# Reading a nanobody interface, swap by swap

The target is a putative addiction module antidote protein from Gammaproteobacteria: MARNVRATHNEHLRDPEIAAEYLSEALQDGEAAVILMALRNIAEAQEDGISGLAQRSELGRESMYKMLSAAGNPKLSSFTKVIRGLGLKLKVESDFEHRPAI

The starting binder is a nanobody: EVQLLESGGGEVQPGGSLRLSCAASGFTISDYIMSWYRQAPGKQREWVSTILRLGFTLYAESVKGRFTISRDNAKNTLYLQMSSLRAEDTAVYYCAKILRGPGDTSRSSGSLYYWGQGTLVTVKP

In silico complex, binder last:
Amino acid sequence: MARNVRATHNEHLRDPEIAAEYLSEALQDGEAAVILMALRNIAEAQEDGISGLAQRSELGRESMYKMLSAAGNPKLSSFTKVIRGLGLKLKVESDFEHRPAI
Amino acid sequence: EVQLLESGGGEVQPGGSLRLSCAASGFTISDYIMSWYRQAPGKQREWVSTILRLGFTLYAESVKGRFTISRDNAKNTLYLQMSSLRAEDTAVYYCAKILRGPGDTSRSSGSLYYWGQGTLVTVKP
Repeated sequence: MARNVRATHNEHLRDPEIAAEYLSEALQDGEAAVILMALRNIAEAQEDGISGLAQRSELGRESMYKMLSAAGNPKLSSFTKVIRGLGLKLKVESDFEHRPAI
Repeated sequence: EVQLLESGGGEVQPGGSLRLSCAASGFTISDYIMSWYRQAPGKQREWVSTILRLGFTLYAESVKGRFTISRDNAKNTLYLQMSSLRAEDTAVYYCAKILRGPGDTSRSSGSLYYWGQGTLVTVKP
């Protein structure tokens, strides 16, 4: 069976549980370029593409592309709209303990 | 003690390929987010690629499709396979470890990253 490596990667990010873990890990990096590229990869994996995600997020298509660019610096409201459009929610946890089972 | 030792740099013709290695010691690379950065002469250091703890990879737009980040957990080594190299890829390439991982409760001061010494990649005109 021939596999498209790009398509296989994108299919994984369509799973909302995998997307949540992926984005959560990118957010812990804290570098804006990493976070925005992670979000772009999730957006590109959506079955309705970036345009469909923009519609679900109540953002203009051009606004979505600009926000997800390498130079993007989205407003917090735009970021949370995209999170909601992806069917995800933000949760803040205390960063206080060693996790014995990694 | 944490050490990152980059190798594999050198001179290459346009369109050529190189594989960079980053041998890590003092920590387990699969427990941390690992990245490659580069700095061309007279320019700011720029992000190239990241591999997350779960193995997902991310690439800057300028290198997507040409570079592949990977790791070998048994050798505790990070790699950057570079192909279709261009003159604008000429830079010192740095391996970077995030100082603080998702399960790490220790406090750190200063930079979010620990950096290697770098390895020079020169793509001839």

The site is largely helical. The target's Ile18, Tyr22, Ala33, Val34, Met37 and Ala38 offer a mostly nonpolar surface, met by the binder's CDR2 loop and framework Trp47. Alongside run the target's acidic Glu21, Glu25 and Asp29. Residues are numbered sequentially along each chain, not by an antibody scheme.

Every structure and every change in binding here comes from computation rather than measurement. Each trial is compared with the best design so far, called the working design.

## Leu52Arg/Leu58Lys/Thr105Lys

Does Leu52Arg/Leu58Lys/Thr105Lys favour predicted binding or disfavour it? It strongly disfavours it. The binder's Leu52 rests against target Tyr22 and Glu25, and its Leu58 against Tyr22, Met37 and Ala38, while its Thr105 has no lasting contact. The variant cannot be placed reliably on the target. Burying charges where the leucines sit is a plausible cause, though the swaps cannot be judged separately.

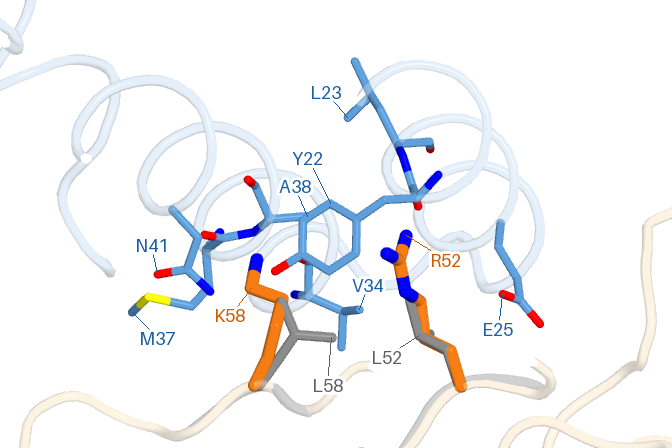
Leu52Arg and Leu58Lys laid onto the earlier pose, with old side chains gray, new ones orange, and target residues, including Tyr22, Glu25 and Met37, blue. The close-ups each come from a single predicted structure, whose polar contacts are dashed; the text counts only contacts that most of the models share.

## Tyr113Lys

How does Tyr113Lys affect the computed favourability of binding? It goes up, and the swap joins the working design. In CDR3, Tyr113 lies against target Asp29 and hydrogen-bonds to it. Lysine instead forms a salt bridge with target Glu31, which also gains a hydrogen bond from the binder's Tyr37. A positive charge seems well suited to this acidic patch.

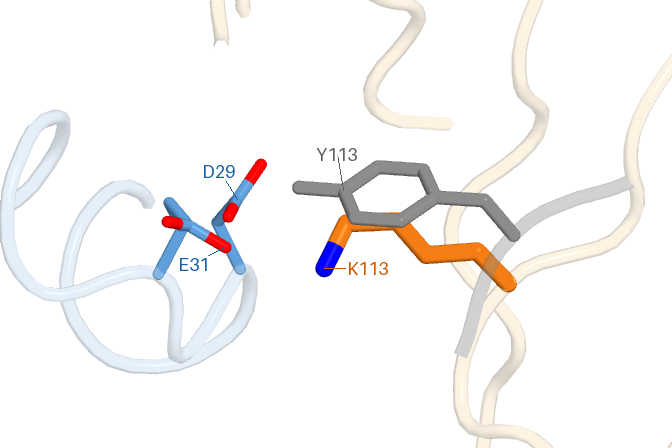
Tyr113Lys beside target Asp29 and Glu31.

## Leu54Gly

Does the Leu54Gly variant retain less predicted affinity than the working design? No, it retains about the same, and is not adopted. Leu54 in CDR2 leans on target Glu21 and Glu25, whereas glycine only grazes Glu25. The binder shifts and its Lys64 meets target Arg6, which may offset the lost packing.

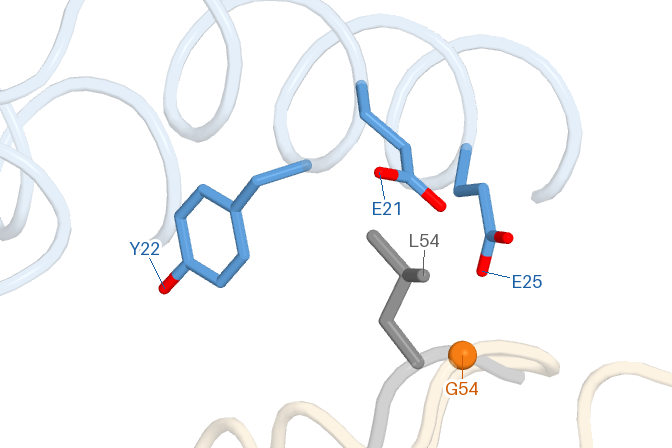
Leu54Gly beside target Glu21, Tyr22 and Glu25.

## Ile33Tyr

Is the effect of Ile33Tyr on modelled affinity positive, negative, or null? Strongly negative. Ile33 in CDR1 sits against target Glu25, and with tyrosine no dependable bound arrangement emerges. Perhaps the larger ring cannot fit without disturbing its neighbours.

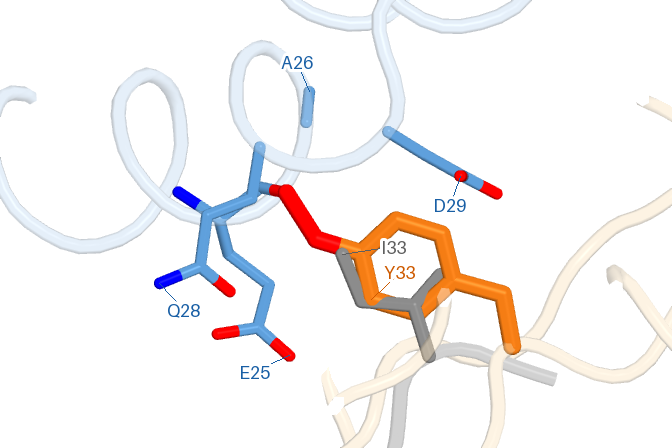
Ile33Tyr near target Glu25, Ala26, Gln28 and Asp29.

## Leu54Arg/Phe56Asn/Gly101Glu

Is Leu54Arg/Phe56Asn/Gly101Glu expected to favour binding or disfavour it? It disfavours it heavily. Beforehand, the binder's Leu54 touches target Glu21 and Glu25, its Phe56 covers Leu13, Ile18 and Tyr22, and its Gly101 in CDR3 brushes Asp95. Afterwards, the binder's placement is uncertain. Taking an aromatic ring off a nonpolar patch could be costly, but any of these swaps may contribute.

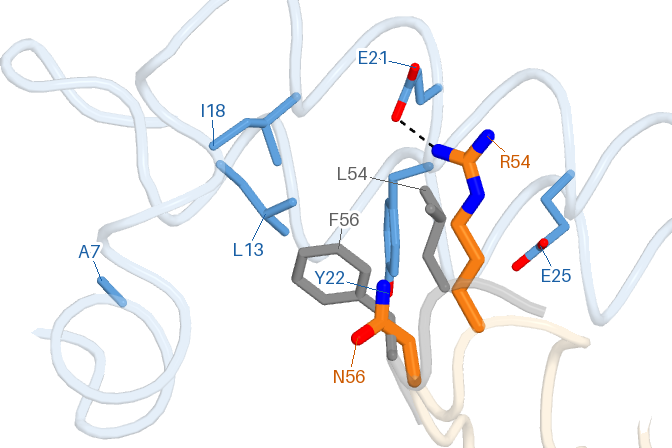
Leu54Arg and Phe56Asn near target Leu13, Ile18, Glu21, Tyr22 and Glu25.

## Arg53His

What does Arg53His do to the predicted favourability of binding? It lowers it. Arg53 in CDR2 makes a salt bridge and a backbone hydrogen bond with target Glu25, and hydrogen-bonds to Gln28. Histidine still hydrogen-bonds to Glu25, but the salt bridge and the Gln28 bond disappear, as does the bond from binder Tyr37 to target Glu31. Shorter and mostly uncharged, histidine is probably a poor stand-in here.

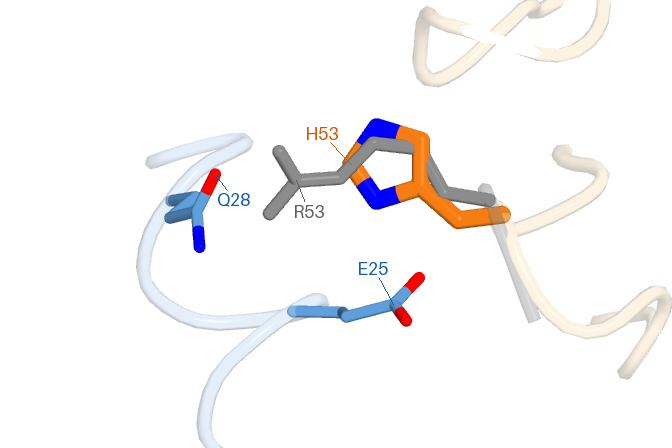
Arg53His beside target Glu25 and Gln28.

## Tyr59Met

Does the Tyr59Met variant hold less computed affinity than the working design? No, it holds much the same, and tyrosine stays. Either side chain at this CDR2 position only skims target Met37, so there seems little to gain or lose. A new contact between binder Arg100 and target His98 brings no evident benefit.

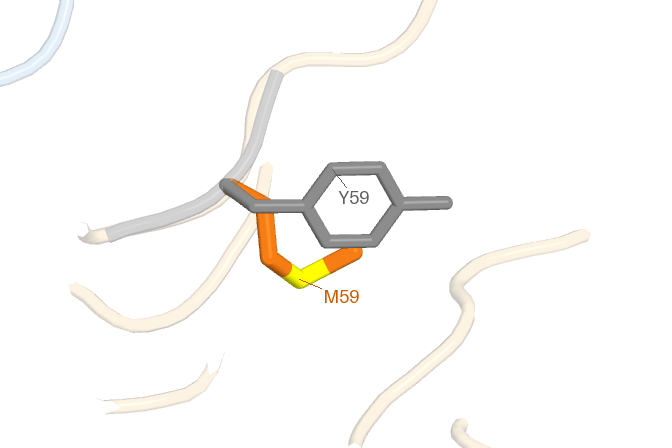
Tyr59Met, with no target residue near enough to be drawn.

## Leu54Met

Is the predicted effect of Leu54Met on affinity positive, negative, or null? Positive, so methionine is carried forward. It keeps leucine's contacts with target Glu21 and Glu25, reaches Tyr22, and adds a backbone hydrogen bond to Glu25. The binder's Phe56 also meets target His9. Since glycine does about as well as leucine, leucine may underuse a space that flexible, unbranched methionine fills better.

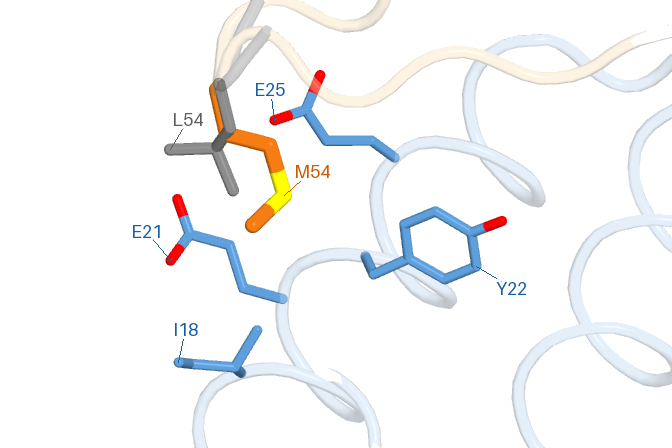
Leu54Met among target Ile18, Glu21, Tyr22 and Glu25.

## Leu52Glu

Does Leu52Glu favour or disfavour modelled binding? It disfavours it greatly. Leu52 in CDR2 lies against target Tyr22 and Glu25, and glutamate keeps only Tyr22. The binder moves, making some new contacts, but its Arg53 loses the backbone hydrogen bond to target Glu25 and its Trp47 leaves Met37. Repulsion between the new carboxylate and Glu25 is a likely reason.

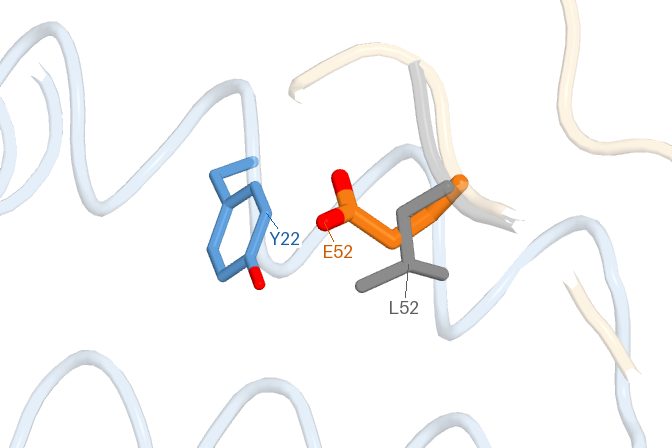
Leu52Glu beside target Tyr22, with the old binder laid onto the new pose.

## Ile98Leu

How does the computed favourability of binding respond to Ile98Leu? It is essentially unaffected, and the working design stands. Both isomers rest on target Asp29 from CDR3, so their difference in branching appears unimportant. Meanwhile, the binder's Lys113 trades its salt bridge with target Glu31 for one with Asp29, and its Ile33 loses touch with Gln28.

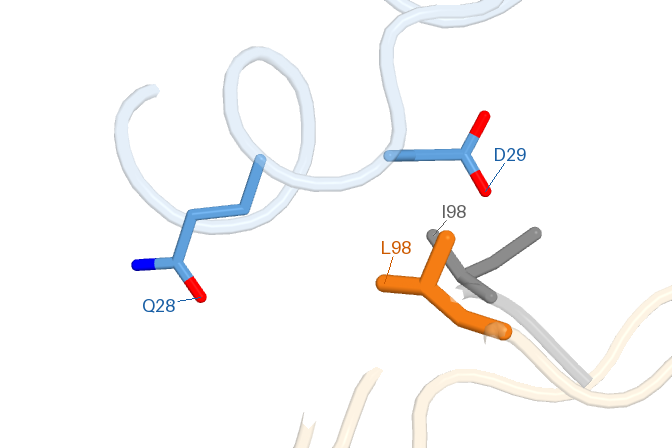
Ile98Leu beside target Gln28 and Asp29.

## Phe56Thr

Is the Phe56Thr variant expected to retain less affinity than the working design? Yes, far less. The CDR2 ring nestles among target His9, His12, Leu13, Ile18 and Tyr22, while threonine reaches only Tyr22. This swap comes alone, so it makes a more direct case that the patch wants a large nonpolar side chain.

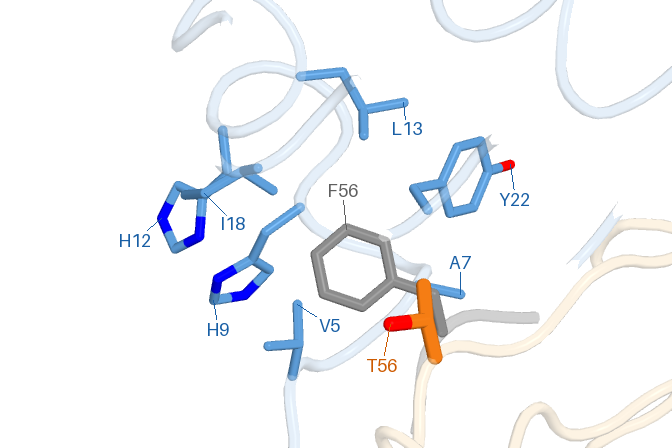
Phe56Thr among target His9, His12, Leu13, Ile18 and Tyr22.

## Tyr32Glu/Leu58Phe/Ile98Thr

Is the effect of Tyr32Glu/Leu58Phe/Ile98Thr on predicted affinity positive, negative, or null? Positive, and all three enter the working design. The binder's Phe58 keeps leucine's contacts with target Tyr22, Met37 and Ala38 and adds Val34. Its Thr98 still rests on target Asp29 and now hydrogen-bonds to it. Position 32 in CDR1 makes no stable contact either way.

Among other adjustments, binder Lys113 gains a salt bridge to target Asp29, while binder Glu61 loses one to target Arg40. Fuller packing and the new polar contacts may both help, but no single swap can take the credit.

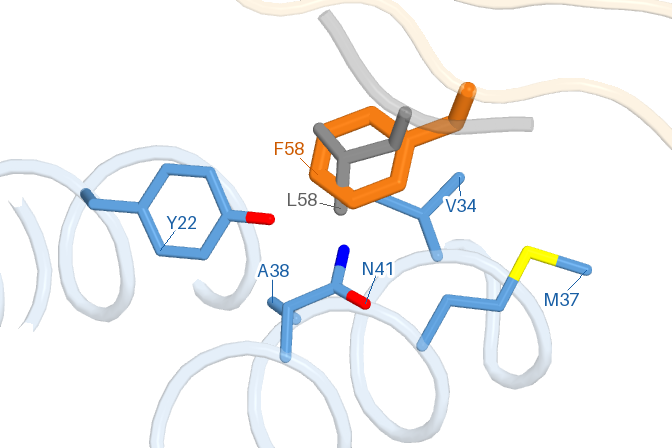
Leu58Phe among target Tyr22, Val34, Met37 and Ala38.

## Ile33Tyr/Met54Asn/Arg100Lys

Does Ile33Tyr/Met54Asn/Arg100Lys favour computed binding or disfavour it? It disfavours it sharply. The binder's Tyr33 adds hydrogen bonds to target Glu25 and Gln28, and its Lys100 meets His98 where arginine brushes Asp95. However, its Asn54 gives up methionine's close fit against target Glu21, Tyr22 and Glu25, and the backbone hydrogen bonds from binder positions 53 and 54 to Glu25 vanish. The new bonds apparently cannot repay a loosened CDR2, whichever swap is responsible.

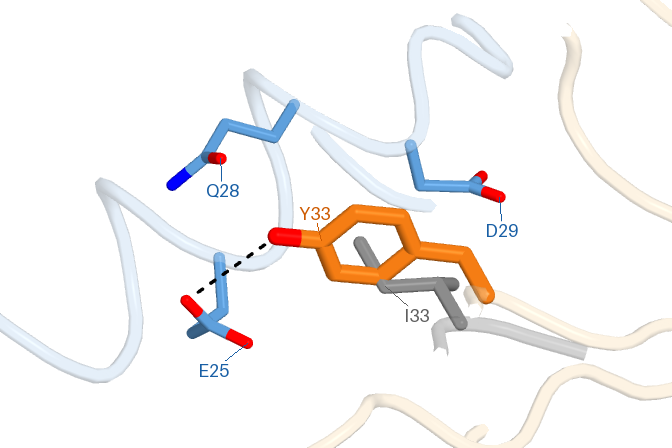
Ile33Tyr beside target Glu25, Gln28 and Asp29.

## Phe58Leu/Ser109Gly/Leu112Arg

How is the modelled favourability of binding affected by Phe58Leu/Ser109Gly/Leu112Arg? It hardly moves, and the swaps are set aside. The binder's Leu58 gives up target Val34 but keeps Tyr22, Met37 and Ala38, and CDR3 positions 109 and 112 have no persistent contact before or after. Binder Phe56 picks up target His12 and Ile18, and binder Glu61 again pairs with target Arg40. Either nonpolar residue seems serviceable at 58, another reason not to credit the earlier gain to phenylalanine alone.

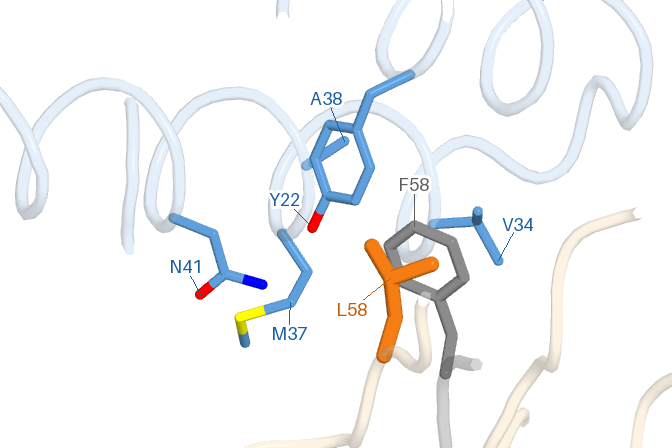
Phe58Leu among target Tyr22, Val34, Met37 and Ala38.

## Arg100Leu

Does the Arg100Leu variant keep less predicted affinity than the working design? Yes, much less. Arg100 in CDR3 only grazes target Asp95, and leucine only grazes Gln28, so their own contacts do not explain the size of the loss. The effect may be indirect, since binder Thr98 loses both its hydrogen bond and its packing with target Asp29.

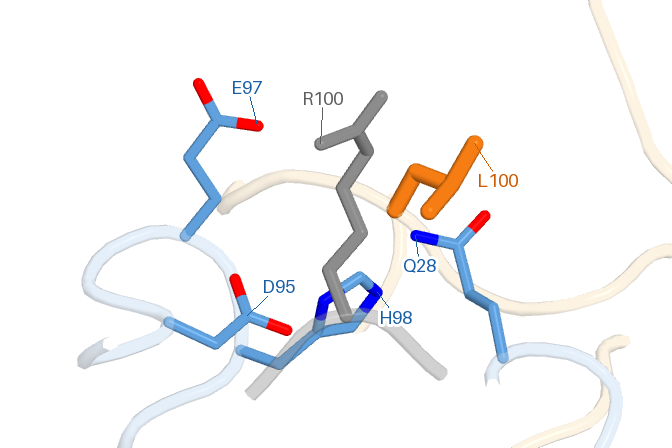
Arg100Leu near target Gln28, Asp95, Glu97 and His98.

## Ile33Asn

Is the computed effect of Ile33Asn on affinity positive, negative, or null? Negative, so isoleucine stays. Asparagine exchanges packing against target Glu25 and Asp29 for a hydrogen bond to the Glu25 backbone. Binder Arg53 gains a salt bridge to target Glu21 but loses its bond to Gln28, and binder Thr98 parts from Asp29. Taken with the tyrosine results, this suggests that position 33 suits a compact nonpolar side chain.

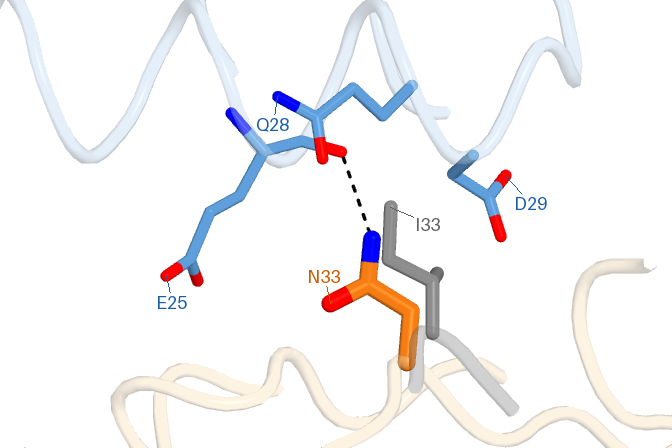
Ile33Asn beside target Glu25, Gln28 and Asp29.

## What this target wants

The best design carries Tyr32Glu/Leu54Met/Leu58Phe/Ile98Thr/Tyr113Lys. Its interface is modelled with confidence, and it is predicted to bind far better than the start.

Its sequence is: EVQLLESGGGEVQPGGSLRLSCAASGFTISDEIMSWYRQAPGKQREWVSTILRMGFTFYAESVKGRFTISRDNAKNTLYLQMSSLRAEDTAVYYCAKTLRGPGDTSRSSGSLKYWGQGTLVTVKP

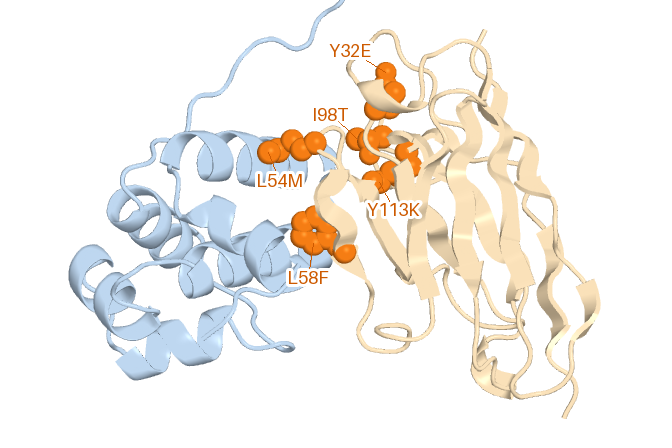
The whole final complex, with the target pale blue, the binder pale orange, and side chains that differ from the start as orange spheres.

The predictions favour a nonpolar CDR2 face around the target's Tyr22: leucine at 52, methionine at 54, phenylalanine at 56, and phenylalanine or leucine at 58. Binder Trp47, never varied, extends that face over target Ala33, Val34 and Met37. Along the acidic edge, they favour binder Arg53 paired with target Glu25, Lys113 within reach of target Asp29 or Glu31, and a compact Ile33. Binder Thr98 fits against Asp29, though its own contribution is not isolated, and Arg100 appears worth keeping despite its faint contact.

They disfavour a negative charge at binder position 52, histidine at 53, a small polar residue at 56, tyrosine or asparagine at 33, and leucine at 100. Acidic as the site is, positive charge appears most useful beside the target's carboxylates, with the nonpolar centre of the interface left intact.